User: A lone lysine stands out among the aromatic, polar and acidic residues of this mostly helical site. It belongs to a phage tail assembly protein from Thermodesulfobacteriota, and I have an 85-residue minibinder to set against it.

The target sequence is MRTVDIELKYPVTVDGHEYKKLSMRAPKVRDQIVAQKASGKEEMELTLFANLCEITPDVLEELELADYSQLHSAYHDFLS

The starting binder is MKEEVFKILDEIKEKVEKGENFNYYKYKIKLYAKYKFFPKEKEEKLKDLSEDINLEVLFGDPGNPEETTKKIKELIEKIKEVLRE

Folding the sequences together gives this model.
């Protein structure tokens, strides 16, 4: 299984767990299908990344934008 | 402000046409910062269109990149049309 590690410049703590790094797996067609079932455009993106990193969306919502942008870069690298 | 937005949109168009791997999210954030200077109704239309581009980037068919490029370019033109109103 292909994965990439994303080192957070600004670690976050959610529900007593500190996250210093996220690990994103390569997206499959199934991941896109599941995420598109979400109720809104923003929810689709959060669901996609949360599933690929195997975390709750709450963790993503706490990220600094600089770190969240790294998830987009990792995702795009898998598609190329 | 329109001119600044057009410049950003042209950069996105150029990258999409060349098939370059780029982080659209960074451009979306720059656009949203500019959109705040327009009337609220127009700002909301512009944000909606820019989010539709994001969805094409995230969920477009990797096996049909020409169609994804076409859809993104159409969305860029719609943003330009809203700005001209």
């Amino acid at each position: 299984m292909r994965t990439v590690d994303i080192e957070l410049k600004y670690p976050v703590t959610v529900d007593g767990h500190e996250y210093k790094k996220l690990s994103m797996r390569a997206p499959k067609v199934r991941d896109q299908i599941v995420a598109q079932k979400a109720s809104g455009k923003e929810e689709m993106e959060l669901t996609l990344f949360a599933n690929l990193c195997e975390i709750t969306p709450d963790v993503l919502e706490e990220l600094e934008l600089a770190d969240y942008s790294q998830l987009h870069s990792a995702y795009h690298d898998f598609l190329s | 402000m329109k001119e600044e937005v057009f410049k950003i949109l042209d950069e996105i168009k150029e990258k999409v046409e060349k098939g370059e791997n780029f982080n659209y999210y960074k451009y979306k954030i720059k656009l949203y910062a500019k959109y705040k200077f327009f009337p609220k109704e127009k700002e909301e239309k512009l944000k909606d269109l820019s989010e539709d581009i994001n969805l094409e980037v995230l969920f477009g068919d990797p096996g049909n990149p020409e169609e994804t490029t076409k859809k993104i370019k159409e969305l860029i033109e719609k943003i330009k049309e809203v700005l001209r109103e």

How do they meet?

Expert: That lysine, the target's Lys41, forms salt bridges with Asp48 and Asp52 on binder helix 3. Further along that helix, Leu58 and Phe59 lie against a partly hydrophobic stretch of the target, while binder Asn21, Asn23 and Tyr25 meet the face carrying target Ser69, His72 and His76. All structures and binding changes here are computed predictions, not experimental observations.

User: Each round mutates the current lead, beginning with this binder. What does Y25F do?

Expert: It is predicted to bind more tightly, and becomes the current lead. Phe25, in helix 2, rests on target Tyr68, Ser69 and His72 just as the tyrosine does. The hydroxyl has no hydrogen bond to the target, so removing it may spare the cost of burying an unpaired polar group.

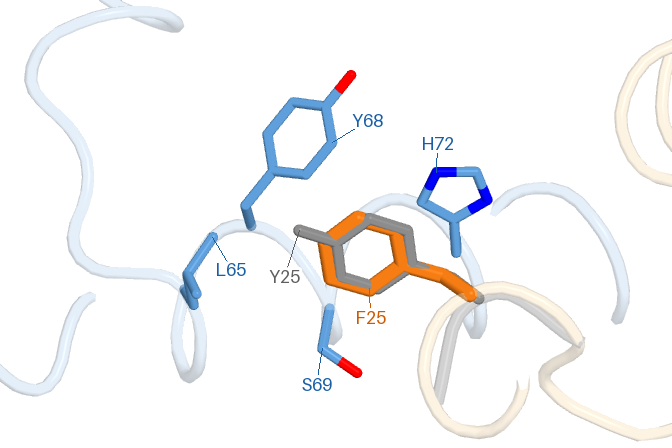
Y25F beside target Tyr68, Ser69 and His72, with the old side chain gray, the new one orange and target residues blue. Throughout, dashed lines are the polar contacts of just the one model drawn; a bond that most other predictions lack is treated as absent in the text.

User: What about F25W/D48Y?

Expert: The pair is predicted to be very harmful and is dropped. Trp25 keeps the ring's contacts and also reaches target Leu65, while Tyr48 merely leans on target Lys41 in place of the salt bridge. Extra bulk or lost charge could be responsible, but this round cannot separate them.

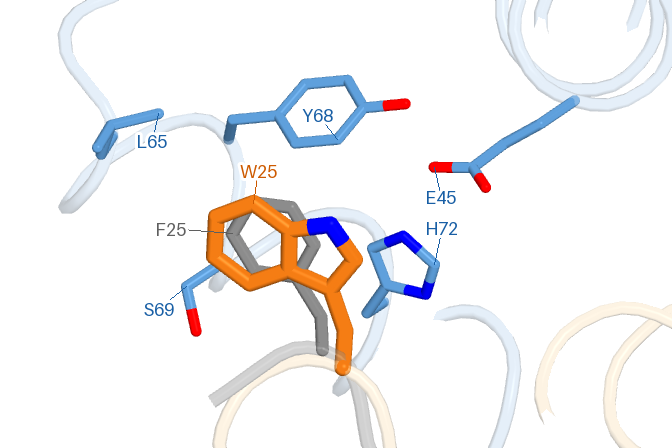
F25W with target Leu65, Tyr68, Ser69 and His72.

User: And K26E/K36S, both in helix 2?

Expert: Tighter binding is predicted, so both mutations join the current lead. Lys26 only grazes target Ser69, whereas Glu26 hydrogen-bonds to it, a natural pairing of carboxylate and hydroxyl. Binder position 36 has no lasting target contact either way. The new bond is a plausible cause, though neither mutation is tested alone.

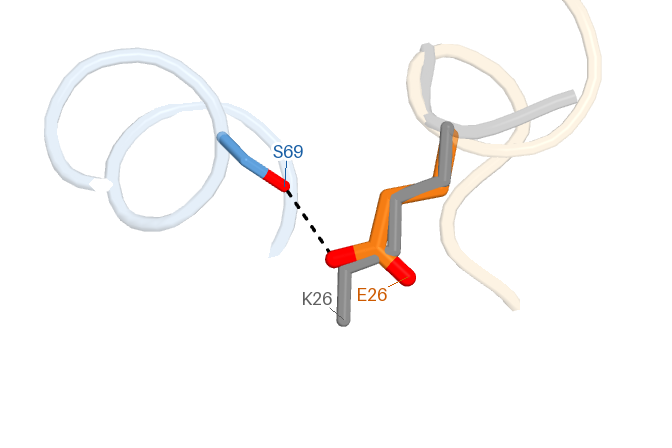
K26E next to target Ser69.

User: How does E51R fare?

Expert: It is predicted to be harmless but no better, so Glu51 stays. This helix 3 glutamate lies against target Lys41, near the like charges of target Glu42 and Glu45. Arginine keeps the lysine contact and forms a salt bridge with Glu42. Its positive charge beside Lys41 may offset that benefit.

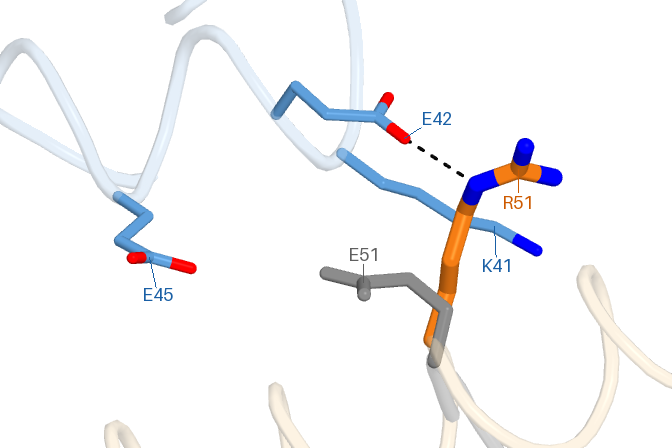
E51R among target Lys41, Glu42 and Glu45.

User: What happens with L58W?

Expert: The design is predicted to bind far more weakly and is set aside. Leu58 nestles against target Glu45, Phe49, His72 and Tyr75, with its backbone hydrogen-bonded to target Gln32 and Tyr75. With tryptophan, the binder cannot be placed reliably, which suggests the large double ring does not fit.

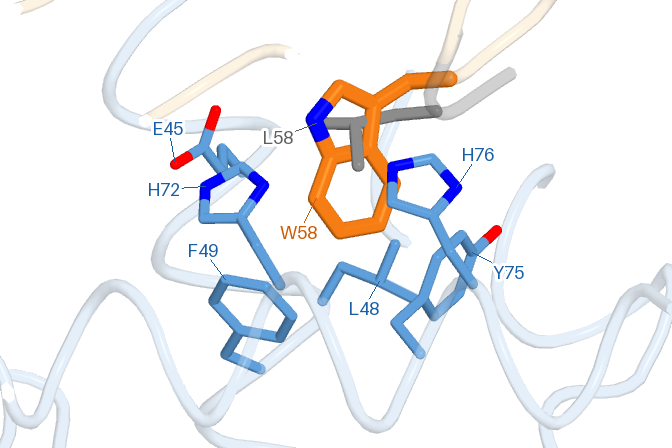
L58W with target Glu45, Phe49, His72 and Tyr75.

User: What is the effect of N21H/F59Q?

Expert: Much weaker binding is predicted, and neither is kept. In the binder loop, His21 still touches target His76 but loses asparagine's hydrogen bond to Asp77 and contact with Ser80. Phe59 covers target Gln32, Ala35, Gln36, Met44 and Leu48; glutamine gains a hydrogen bond to Gln36 but lets go of Ala35 and Leu48. Lost hydrophobic packing, the lost loop bond or both could be at fault.

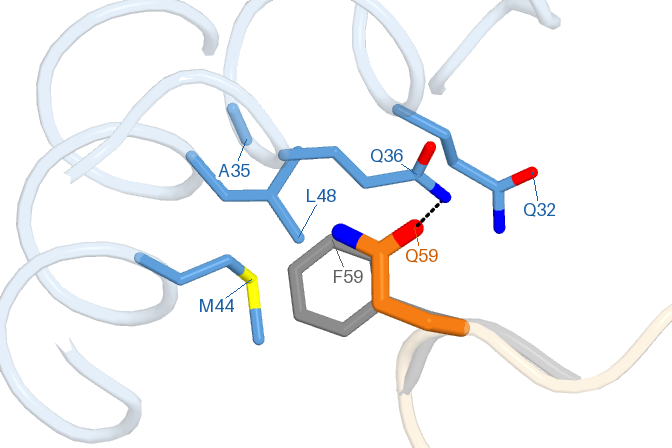
F59Q with target Gln32, Ala35, Gln36, Met44 and Leu48.

User: Suppose the mutations are N54H/V57Y.

Expert: Together they are predicted to be strongly harmful, leaving the current lead unchanged. His54 hydrogen-bonds to target His72, abandoning asparagine's bond to target Glu45. Tyr57 sits on target His76 as valine does, but binder Leu58 loses touch with target Phe49. The larger side chains may nudge helix 3 out of position.

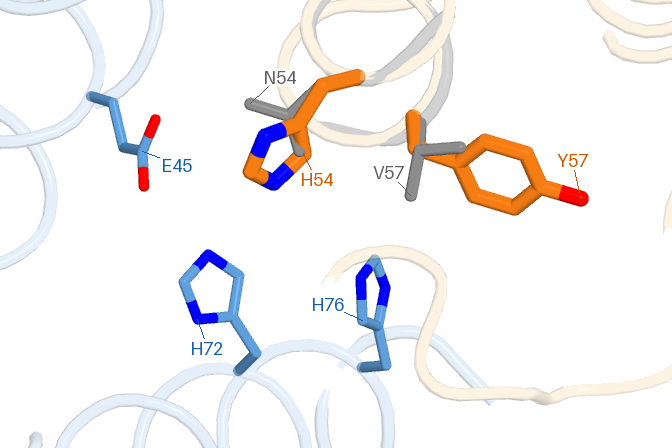
N54H/V57Y near target Glu45, His72 and His76.

User: How about L55F/E74K?

Expert: Predicted binding is about the same, so neither is adopted. Phe55 adds target Met44 to leucine's contact with Lys41, while binder Asp48 loses its salt bridge to that lysine, perhaps an even trade. Binder position 74, in helix 4, makes no stable target contact with either charge.

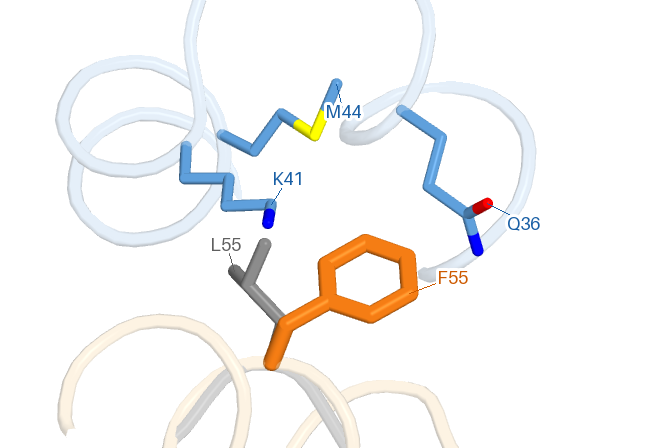
L55F beside target Lys41 and Met44.

User: What does N23H do?

Expert: This variant is predicted to bind more weakly, so Asn23 remains. From the binder loop, the asparagine hydrogen-bonds to target Ser73 and to both the backbone and side chain of Ser69. Histidine keeps only Ser73, and binder Asn21 also loses its hold on target His76, Asp77 and Ser80. The compact amide appears to position the whole loop.

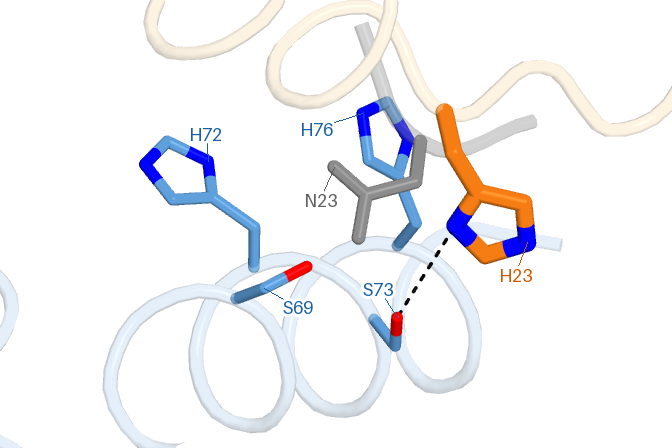
N23H with target Ser69, Ser73 and His76.

User: And D48W/V57K?

Expert: The combination is predicted to be harmless, without a gain, and is not carried forward. Trp48 replaces the salt bridge with packing on target Lys41, and Lys57 lies on target His76 much like valine. The bridge therefore looks dispensable, which makes its loss a doubtful explanation for the F25W/D48Y result.

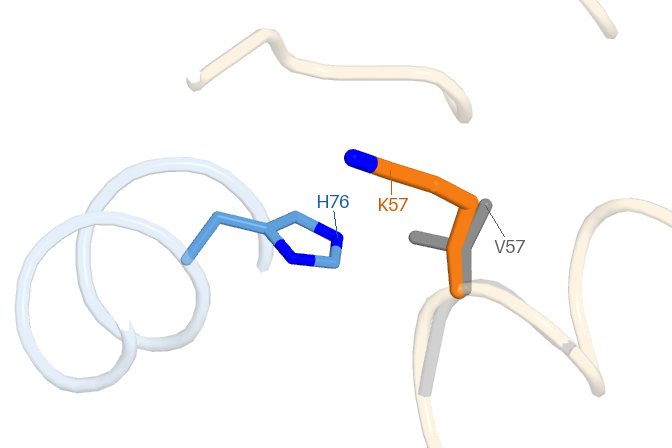
V57K against target His76.

User: What about L55I?

Expert: No real change in binding is predicted, and Leu55 stays. Both isomers rest against target Lys41, presumably along its hydrocarbon stem, where the branching pattern seems to matter little.

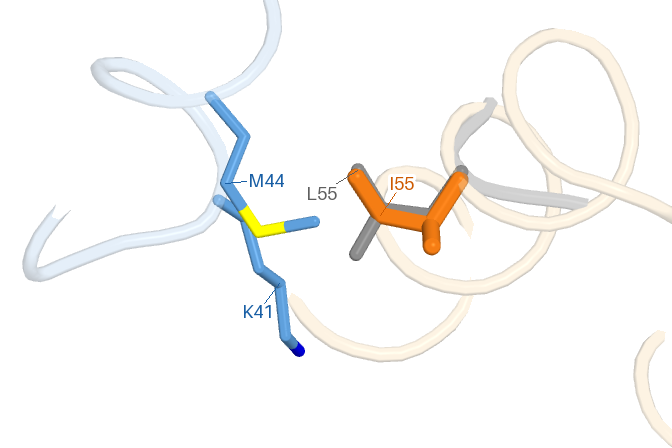
L55I near target Lys41 and Met44.

User: How does L58F turn out?

Expert: It is predicted to bind much more weakly and is discarded. Phenylalanine retains leucine's backbone bonds and packing partners and adds target Leu48, so the contacts do not explain the drop. A rigid ring may strain a space that suits a branched chain.

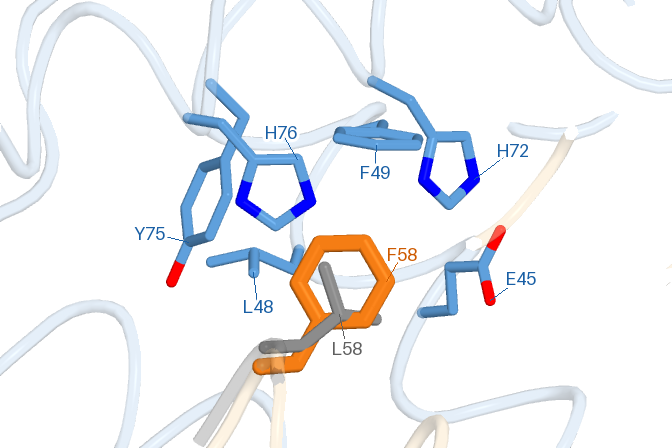
L58F with target Glu45, Leu48, Phe49, His72 and Tyr75.

User: What comes of E26K/L55K?

Expert: These mutations are predicted to be harmful, so the current lead stands. Restoring Lys26 removes the hydrogen bond to target Ser69. Lys55 shifts from target Lys41 to Met44, possibly repelled by the like charge, while binder Asp48 gains a backbone hydrogen bond with Lys41. The result fits a useful role for Glu26 without isolating it.

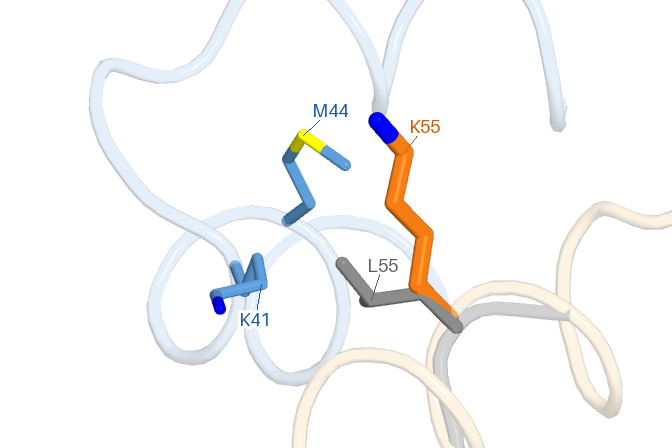
L55K with target Lys41 and Met44.

User: What about V57L/G60A?

Expert: This design is predicted to bind more tightly and takes over as the current lead. Leu57 only brushes target His76 and Leu79, where valine sits against His76, and loop position 60 skims target Gln32 before and after. The contacts offer no clear reason. Leucine favors helices more than valine does, and alanine is less flexible than glycine, so the pair may steady this end of helix 3.

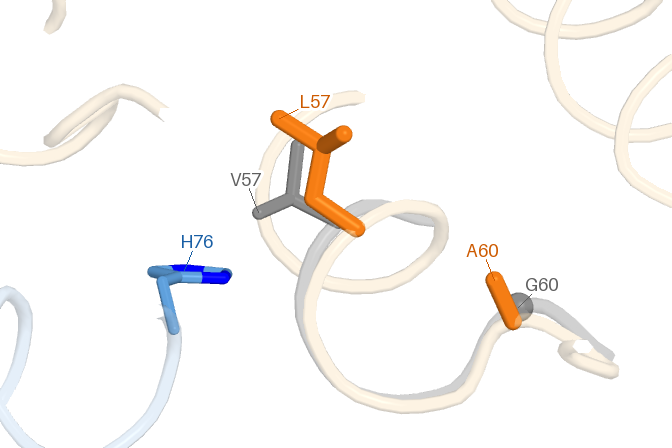
V57L/G60A near target His76.

User: And L58D/F59M on that design?

Expert: The pair is predicted to be severely harmful and is left behind. No trustworthy bound arrangement emerges. Aspartate would put a charge where leucine meets target Phe49, Tyr75 and the acidic Glu45, and methionine would remove the ring lying over target Met44 and Leu48. The charge is a likely culprit, though the effects are not separated.

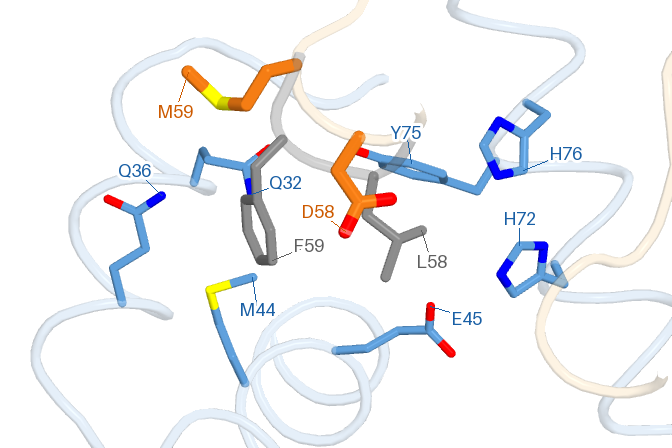
L58D/F59M with target Gln32, Met44, Glu45 and Tyr75.

User: What does L58M do?

Expert: Methionine is predicted to be harmless, with binding about level, so Leu58 is retained. It preserves the backbone bonds and the packing on target Glu45, Phe49 and Tyr75, and touches His72, which leucine no longer does in the current lead. A flexible hydrophobic chain of similar size apparently adapts where rings cannot.

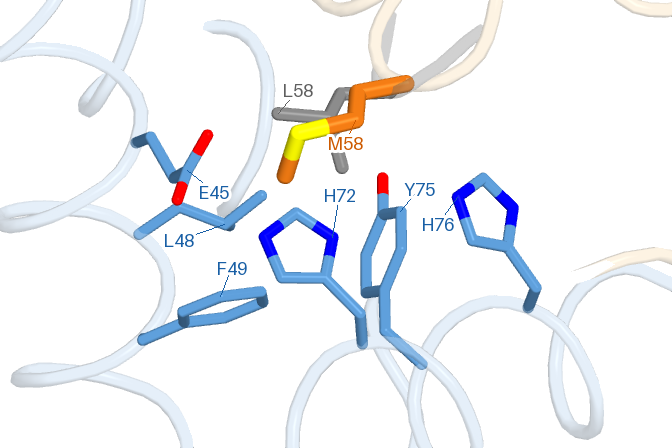
L58M with target Glu45, Phe49, His72 and Tyr75.

User: How does F25W/E51I compare?

Expert: Predicted binding hardly moves, and the current lead holds. Trp25 again reaches target Leu65, while Ile51 stays on target Lys41 and removes the like charge near Glu45. Tryptophan is thus tolerable in this setting, so the loss with F25W/D48Y may depend on that particular combination.

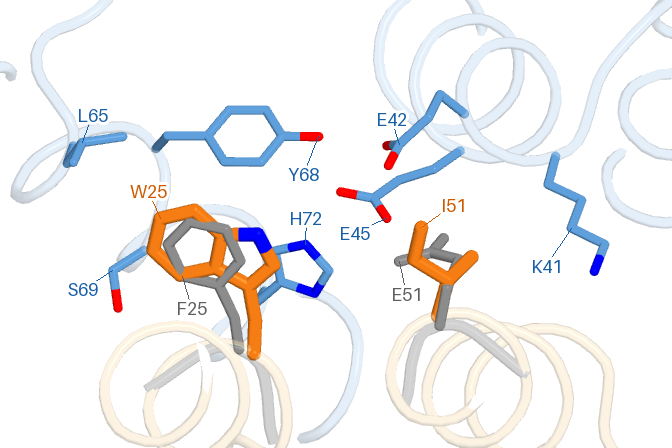
F25W/E51I with target Lys41, Glu45, Leu65, Tyr68 and His72.

User: And E51Y/L58Y?

Expert: Far weaker binding is predicted, and both are dropped. The binder has no dependable placement, so contacts cannot be compared. Position 51 has accepted arginine and isoleucine, whereas the other rings at 58 fare badly, which points to binder Tyr58 without proving it.

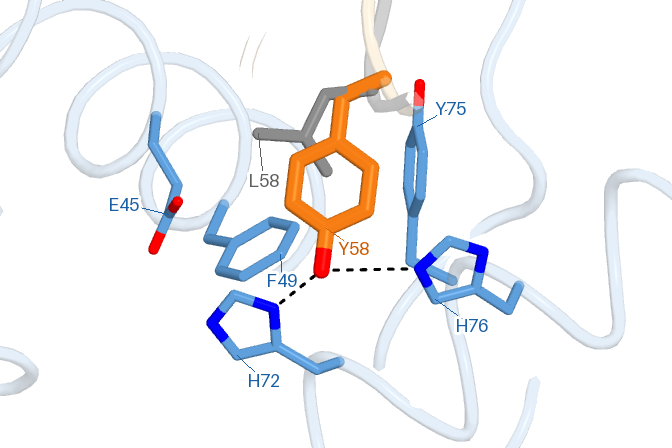
L58Y with target Glu45, Phe49, His72 and Tyr75.

User: Which design comes out best overall?

Expert: The one carrying Y25F/K26E/K36S/V57L/G60A. It is predicted to bind far more tightly than the start, with a confidently modelled interface.

Its sequence is MKEEVFKILDEIKEKVEKGENFNYFEYKIKLYAKYSFFPKEKEEKLKDLSEDINLELLFADPGNPEETTKKIKELIEKIKEVLRE

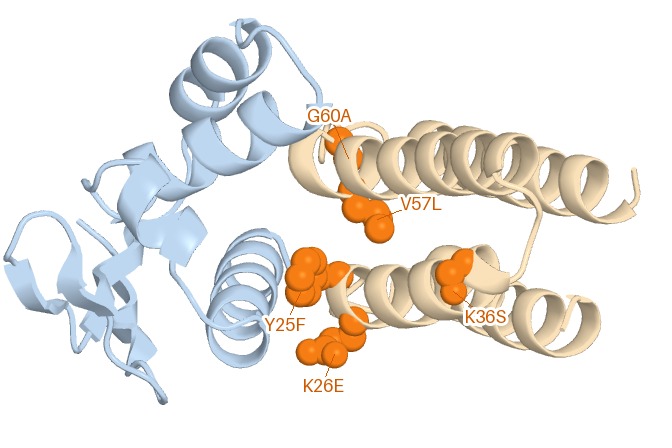
The final complex, with the target pale blue, the binder pale orange and side chains that differ from the start as orange spheres.

User: So what does this target want from a binder?

Expert: The predictions favor leucine or methionine at binder position 58, against target Phe49 and Tyr75, with Phe59 beside it covering target Met44 and Leu48. On the other face, they favor Asn23 bonding to target Ser69 and Ser73, and phenylalanine over tyrosine at 25. Glu26, Leu57 and Ala60 are favored too, though each arrives as part of a pair. Likewise, the case for keeping Asn21, Asn54 and Phe59 rests on paired mutations.

Binder positions 48, 51 and 55, around target Lys41, are more forgiving, and extra contacts there bring no predicted gain. The changes to avoid are aromatic rings at 58, probably a negative charge there too, and substitutions that break the loop's hydrogen bonds.